Nanobody mutants against a Paracoccus response regulator receiver domain

The target is a response regulator receiver domain-containing protein from Paracoccus.

Target sequence: MASILLLEDSPTVSDPLRSLLENDGHKVAVCQDAASAIAFIDRNETLDLALVDYWLEQGTAETVLTTLHDKRPDVRVVLITGGSRDVSVETTQWLGALDGIDGFLQKPFSRREIQAIIRQFCG

Starting nanobody, numbered sequentially along the chain: QVQLQESGGGLVQPGGSLRLSCAASGSISGFRFAGWYRQAPGKQREPVAISISEDITLYAEPVKGRFTISRDNAQNKVYLQMNSLKPEDTAVYYCWLLLEETFAISWGQGTQVTVSS

Structure prediction before any mutation:
């Protein structure tokens, strides 16, 4: 059992991902914006893994990544990003955050890929 | 575990060339992305080049036209050809890989490049 923070502003992505993780026996906190994710991190509860969507409706998750790095260096961080047609532009924009993350996953992703992430970082 | 080791750094005069190599060893099934970062004294680590695939590469503006990233997927190696080197290219250069199947990012130990007359 792992404690997982999921930062994802789309219920179409977060609802099935939450269900998959909870069915596998994990505790999941879902946050839809940077402010709520930071508030959760500041509560300093048990947390093993953060799955962080870099692109949010109101900008990026950069402040959340910085907060995790500064306040919870014990938490493993996997960055998730969308499958836009111009992946090279998206990659350039989040490369500045690469130094603060442990793994990376592009959308769309499969159940098997999420389970591999869990085995790698929470196993 | 996967371990990355850079080589090919050293001291070179302005205008010179170096070729950096990065070799991956350990339990590696391959890699998706590869790249190079550098860190100059007193500065934050910054991206230099990334290979998203065999056909798609990206470069930081200061190195465009001078540096070329390449990869050998069969041998799990990544290269950075650095031409027309300038003193501002002086830094420790780190390779990194996004590992296949685990989705983990692995970083090398770094190799020093010094461009000085």
């Amino acid at each position: 059992m792992a404690s997982i923070l999921l930062l994802e502003d789309s219920p179409t992505v977060s609802d099935p991902l939450r269900s998959l993780l909870e069915n596998d026996g994990h505790k999941v906190a879902v946050c839809q914006d940077a402010a709520s994710a930071i508030a959760f991190i500041d509560r300093n509860e048990t947390l093993d893994l953060a799955l962080v969507d870099y692109w949010l409706e109101q900008g990026t998750a950069e402040t959340v990544l910085t907060t995790l790095h500064d306040k919870r260096p014990d938490v493993r961080v996997v960055l998730i990003t969308g499958g836009s047609r111009d992946v090279s532009v998206e990659t350039t924009q989040w490369l500045g955050a690469l130094d603060g993350i442990d793994g990376f996953l592009q959308k769309p992703f499969s159940r098997r890929e999420i389970q591999a992430i869990i085995r790698q970082f929470c196993g | 575990q996967v371990q990355l080791q850079e080589s090919g750094g050293g001291l070179v005069q302005p205008g010179g060339s170096l070729r950096l190599s990065c070799a991956a060893s350990g339990s590696i099934s391959g890699f998706r992305f590869a790249g190079w970062y550098r860190q100059a004294p007193g500065k934050q680590r910054e991206p230099v080049a990334i290979s998203i695939s065999e056909d798609i590469t990206l470069y930081a503006e200061p190195v465009k036209g001078r540096f070329t990233i390449s990869r050998d997927n069969a041998q799990n190696k990544v290269y950075l050809q650095m031409n027309s080197l300038k003193p501002e290219d002086t830094a420790v250069y780190y390779c990194w890989l996004l590992l296949e199947e685990t989705f983990a990012i692995s970083w090398g130990q770094g190799t020093q490049v010094t461009v000085s007359s």

All structures and effects on binding are computed estimates, and none has been tested by experiment.

The first mutant is L58Y+F103D. In the starting binder, the initial template, L58 in CDR2 rests against target S88 and T91. F103 in CDR3 touches target L105, E113, A116 and I117 and makes a backbone hydrogen bond with target F104. Owing to L58Y+F103D, the complex is predicted to weaken sharply, and no reliable pose emerges. Aspartate would put a negative charge among nonpolar side chains and near target E113, a likely cost, though the tyrosine may share the blame.

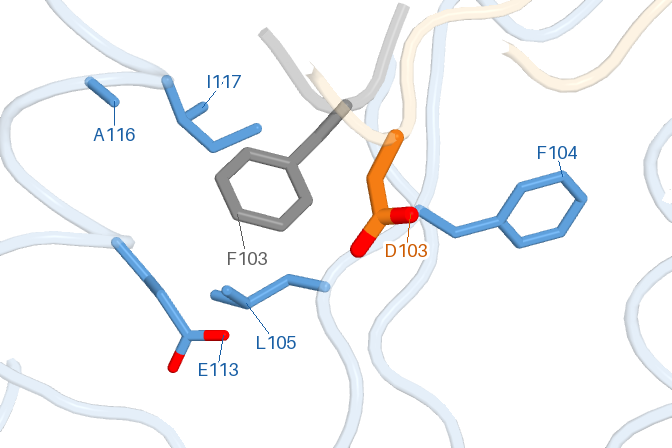
F103D beside target F104, L105, E113, A116 and I117, with the old side chain gray, the new one orange and target residues blue. Each close-up shows one of several predicted models, with close polar atoms joined by dashes; the discussion ignores those that don't recur across predictions.

Next is I105A in CDR3. Binder I105 sits against target L98, I101, D102 and G103, and its backbone hydrogen-bonds to that of D102. The I105A variant, set against the template, is a much weaker predicted binder, and its placement is uncertain. Alanine could still form the backbone bond, so the loss probably reflects missing side-chain bulk.

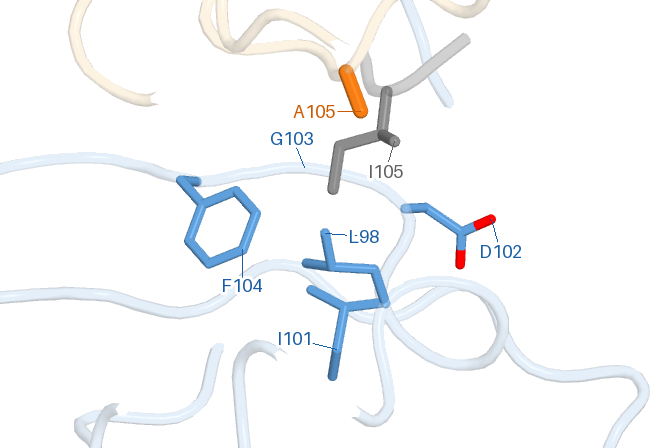
I105A with target L98, I101, D102, G103 and F104.

T102G removes a CDR3 side chain that touches target Q120. Here the mutation lowers predicted binding. Glycine keeps no steady contact, and binder L58 also loses target S88. Threonine may help both through its own contact and by limiting the flexibility of the loop.

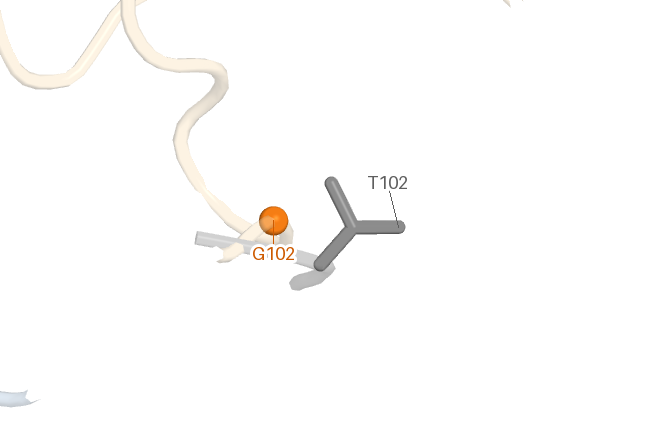
T102G, with the old binder laid onto the new pose and no target residue near enough to draw.

F33I+I105D changes binder F33 in CDR1, which lies against target W94 and F104, along with I105 beside the target's 98–103 stretch. With both in place, the binder appears to fall far short of the template, and the model cannot dock it convincingly. Aspartate seems ill suited to target L98 and I101, while isoleucine gives up an aromatic contact. The two effects cannot be separated.

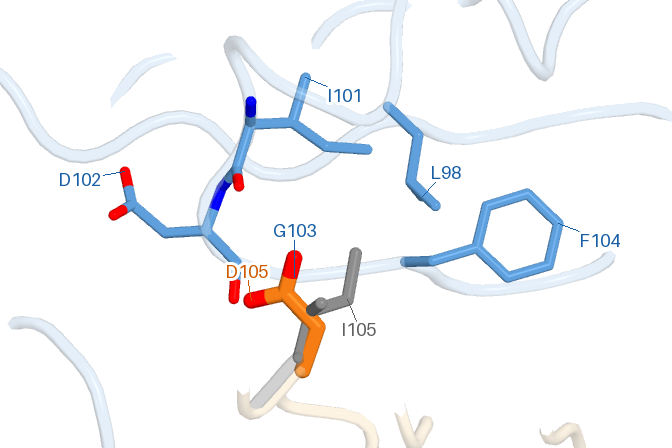
I105D with target L98, I101, D102, G103 and F104, the variant laid onto the earlier design's pose.

F103I replaces the binder ring that reaches target L105, E113, A116 and I117. Owing to F103I, the modeled complex weakens greatly and has no dependable pose. Being hydrophobic is evidently not enough. Isoleucine branches right beside the backbone, which may fit poorly where the main chain pairs with target F104.

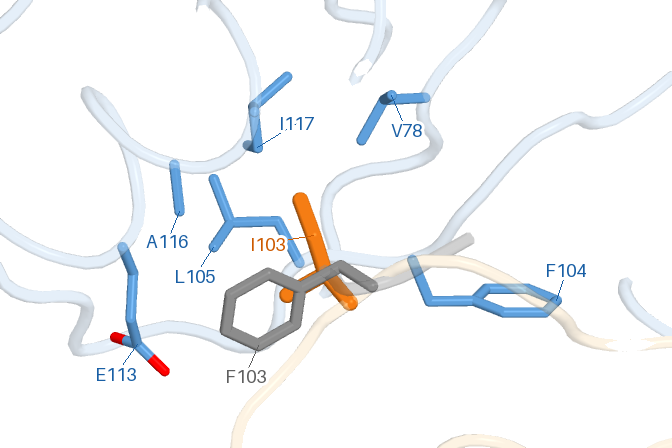
F103I among target V78, F104, L105, E113, A116 and I117.

F103N puts a small amide at the same site, in place of the ring against target L105 and I117. The variant is expected to bind far more weakly than the template, and its pose is unresolved. Burying a polar group on this mostly nonpolar patch probably costs hydration with little in return.

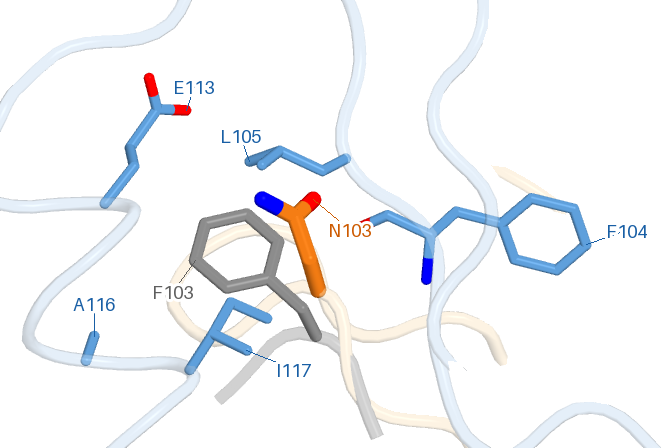
F103N with target F104, L105, E113, A116 and I117.

T102S+I105N alters the binder residues facing target Q120 and target L98, I101, D102 and G103. Here the pair lowers predicted binding steeply, leaving no trustworthy complex. Asparagine removes nonpolar surface from a position already sensitive to alanine, making it the likelier cause, but serine is not tested alone.

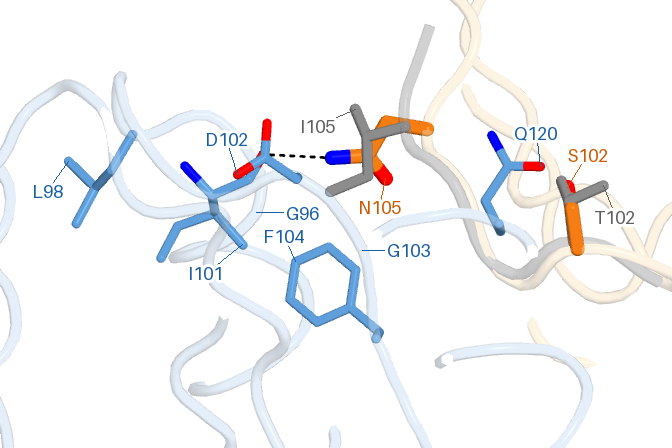
T102S+I105N with target G96, L98, I101, D102, G103, F104 and Q120.

L98W+F103L changes CDR3 at binder L98, which touches target F104, and at F103, which spans target L105, E113, A116 and I117. With L98W+F103L in place, the binder is predicted to outbind the template, and it becomes the new template. W98 reaches target Q106 as well as F104. L103 keeps the backbone bond and the contacts with E113 and I117, but gives up L105 and A116. Binder I105 gains target F104, while binder I52 loses target S88. The broad indole plausibly covers more surface, and leucine stays nonpolar without branching beside the backbone, but the credit belongs to the pair.

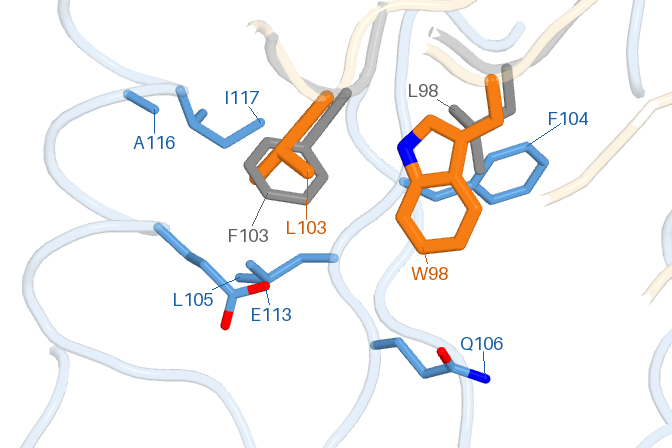
L98W+F103L with target F104, L105, Q106, E113, A116 and I117.

L58F enlarges the CDR2 residue lying on target S88 and T91. Owing to L58F, the predicted complex weakens markedly. The ring touches target T92 instead, and binder P47 loses its contact with target L95. A rigid aromatic group probably cannot settle against this helix as leucine does.

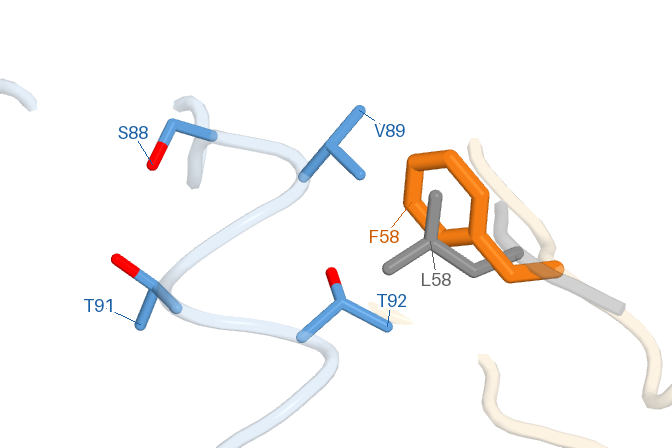
L58F with target S88, V89, T91 and T92.

R32Y+L103Y changes binder R32 in CDR1, which forms a salt bridge with target E113, and L103, which touches E113 and I117. Set against the template, this variant is a far weaker predicted binder with no settled pose. It removes the charge pair and brings a hydroxyl toward a largely nonpolar site, and either could be responsible.

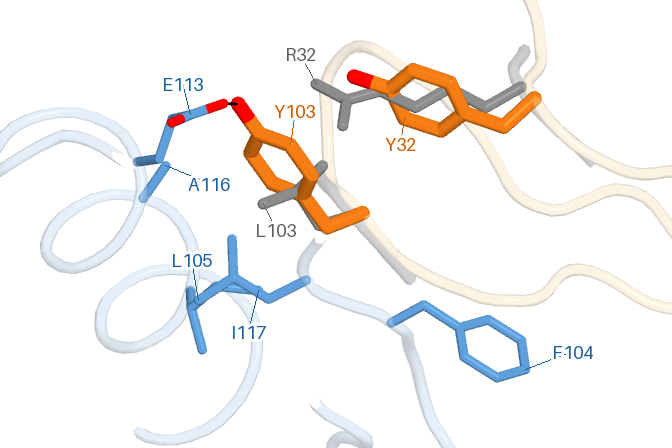
R32Y+L103Y with target F104, L105, E113, A116 and I117.

R32A+I105L trims the binder arginine paired with target E113 and reshapes I105, which contacts target I101 through F104. Here the mutations greatly lower computed binding, and no credible pose is found. Leucine preserves size and hydrophobicity, so the lost salt bridge, the shifted branch point or both may explain the drop.

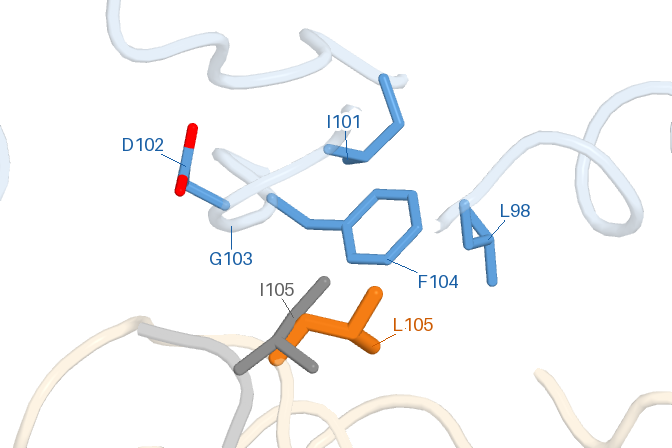
I105L with target L98, I101, D102, G103 and F104.

I50T in CDR2 replaces an isoleucine touching target T91 and L95. With I50T in place, the binder appears in the model to outbind the template, and the mutation is carried forward. T50 keeps L95 and no longer reaches T91. A smaller side chain may ease the fit against the helix, although the contacts alone do not explain the gain.

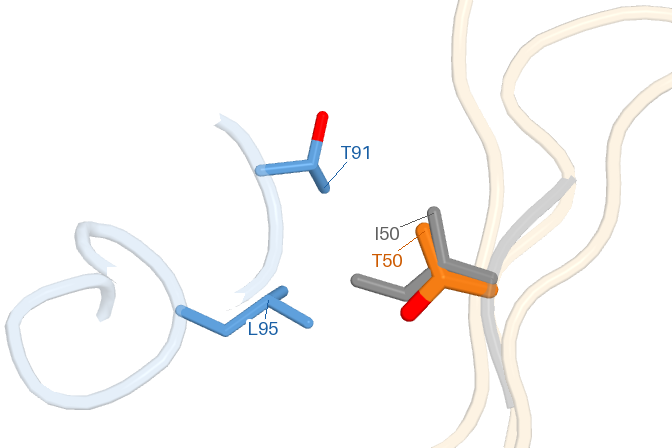
I50T beside target T91 and L95.

W98Y exchanges the binder indole lying against target F104 and Q106 for a phenol. Owing to W98Y, the complex is expected to weaken substantially. Y98 still touches F104 and hydrogen-bonds to its backbone, but loses Q106, which now takes a hydrogen bond from binder R32. The added polar bonds apparently do not make up for tryptophan's wider surface.

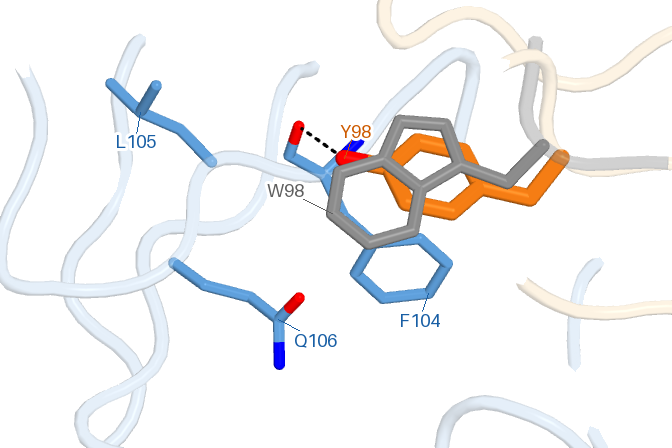
W98Y with target F104, L105 and Q106.

W98L+L103F restores the starting residues at two binder positions while keeping T50. In the template, W98 touches target F104 and Q106, and L103 touches target E113 and I117. The variant is a weaker predicted binder than the template. F103 regains target L105 and A116, but binder L98 misses Q106. Also lost are the salt bridge from binder R32 to target E113 and the contacts of binder Y37 with target L95 and binder I105 with target F104. This suggests that W98 and L103 together help seat the wider interface.

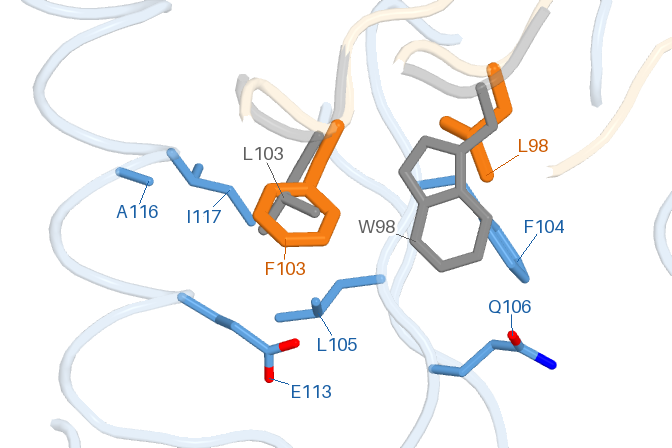
W98L+L103F with target F104, L105, Q106, E113, A116 and I117.

I105M swaps the binder isoleucine nestled against target L98 and I101 through F104 for a longer, unbranched chain. Here I105M lowers predicted binding drastically, and the pose becomes unreliable. Together with the other replacements at this position, that points to a need for isoleucine's compact, branched shape as well as its nonpolar character.

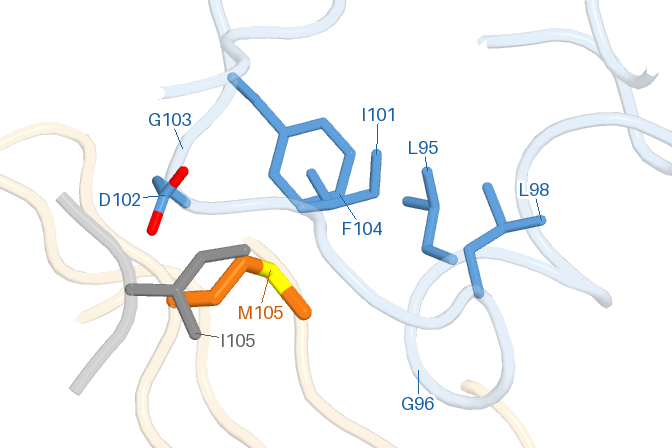
I105M with target L95, G96, L98, I101, D102, G103 and F104.

T102Q+L103T changes neighboring binder residues that touch target Q120 and target E113 and I117, respectively. With both in place, the binder is predicted to underperform the template by a wide margin, without a clear docking position. Threonine at 103 is polar and branches beside the backbone, features of the earlier asparagine and isoleucine mutants, though the glutamine may contribute too.

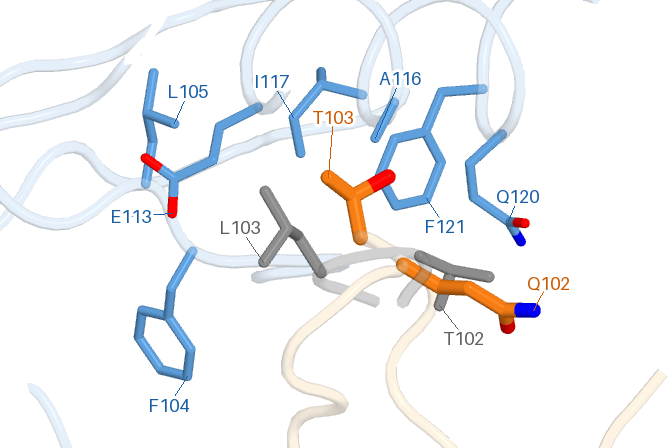
T102Q+L103T with target F104, L105, E113, A116, I117, Q120 and F121, the variant laid onto the earlier design's pose.

I52L moves the branch point of a CDR2 residue that now touches target V87 and T91. Owing to I52L, the modeled complex strengthens, and this mutant becomes the template. L52 keeps T91 and trades V87 for target W94. Leaning on the large tryptophan ring probably gives better nonpolar burial.

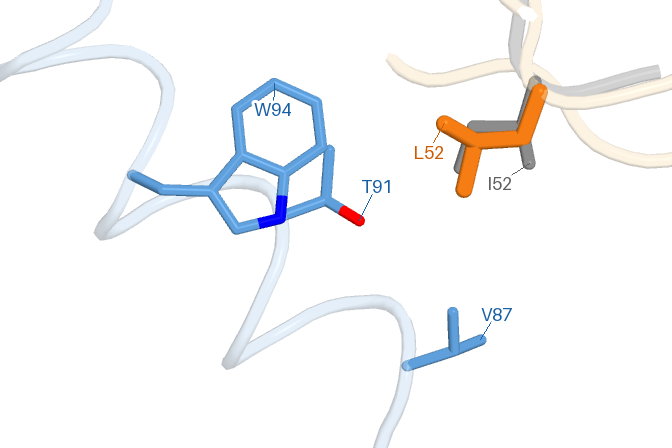
I52L with target V87, T91 and W94.

L58Y, this time alone, replaces the binder leucine against target S88 and T91. The L58Y variant, set against the template, is a weaker predicted binder and is not kept. Tyrosine leaves both residues and only grazes target T92. As with phenylalanine, the ring seems unable to reproduce leucine's fit on the helix.

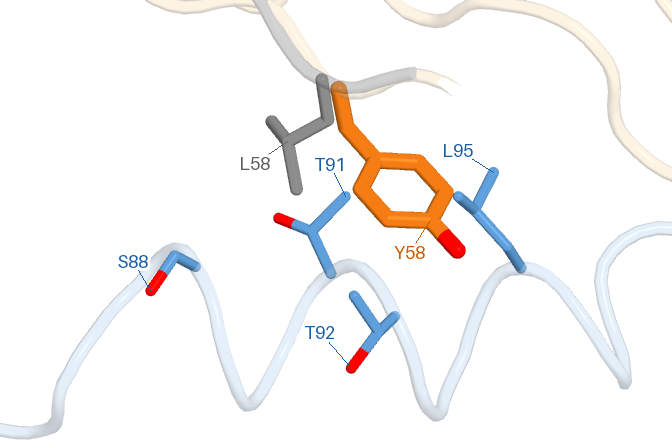
L58Y with target S88, T91, T92 and L95.

The best design overall carries I50T+I52L+L98W+F103L. It is predicted to bind far better than the starting nanobody, and its interface is modeled with confidence.

Final sequence: QVQLQESGGGLVQPGGSLRLSCAASGSISGFRFAGWYRQAPGKQREPVATSLSEDITLYAEPVKGRFTISRDNAQNKVYLQMNSLKPEDTAVYYCWLWLEETLAISWGQGTQVTVSS

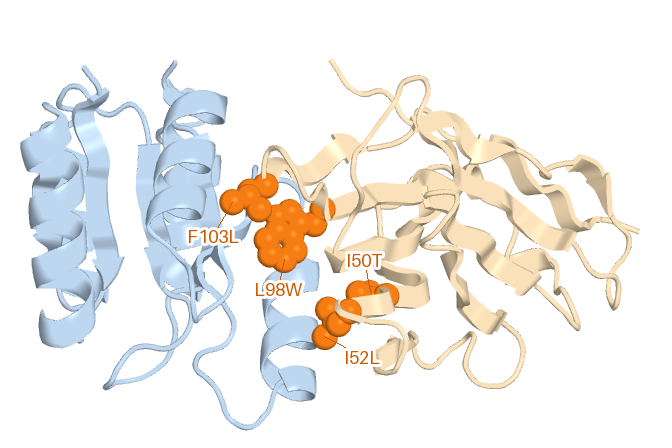
The final complex, with the target pale blue, the binder pale orange and side chains that differ from the start shown as orange spheres.

The predictions favor a CDR3 that pairs its backbone with target D102 and F104 and places closely fitting nonpolar side chains around those bonds. Binder position 105 wants isoleucine against target L98 and I101 through F104. Position 103 takes leucine or phenylalanine near target E113 and I117, with leucine preferred in combination with W98, which covers target F104 and Q106. Threonine at 102 is favored over glycine beside target Q120.

Along the target helix from S88 to L95, the models prefer modest side chains: threonine at binder 50 and leucine at 52 and 58. Binder F33, Y37, W96 and W107 supply aromatic contacts around target W94, L95, L98 and F104, while binder R32 and R45 form salt bridges with target E113 and D99. These are retained throughout, though none is tested by a single mutation.

The predictions disfavor rings at binder position 58, tyrosine at 98, polar or beta-branched residues at 103, and every replacement tried at 105. Shape appears to count as much as hydrophobicity on this target, and extra hydrogen bonds do not necessarily repay lost packing.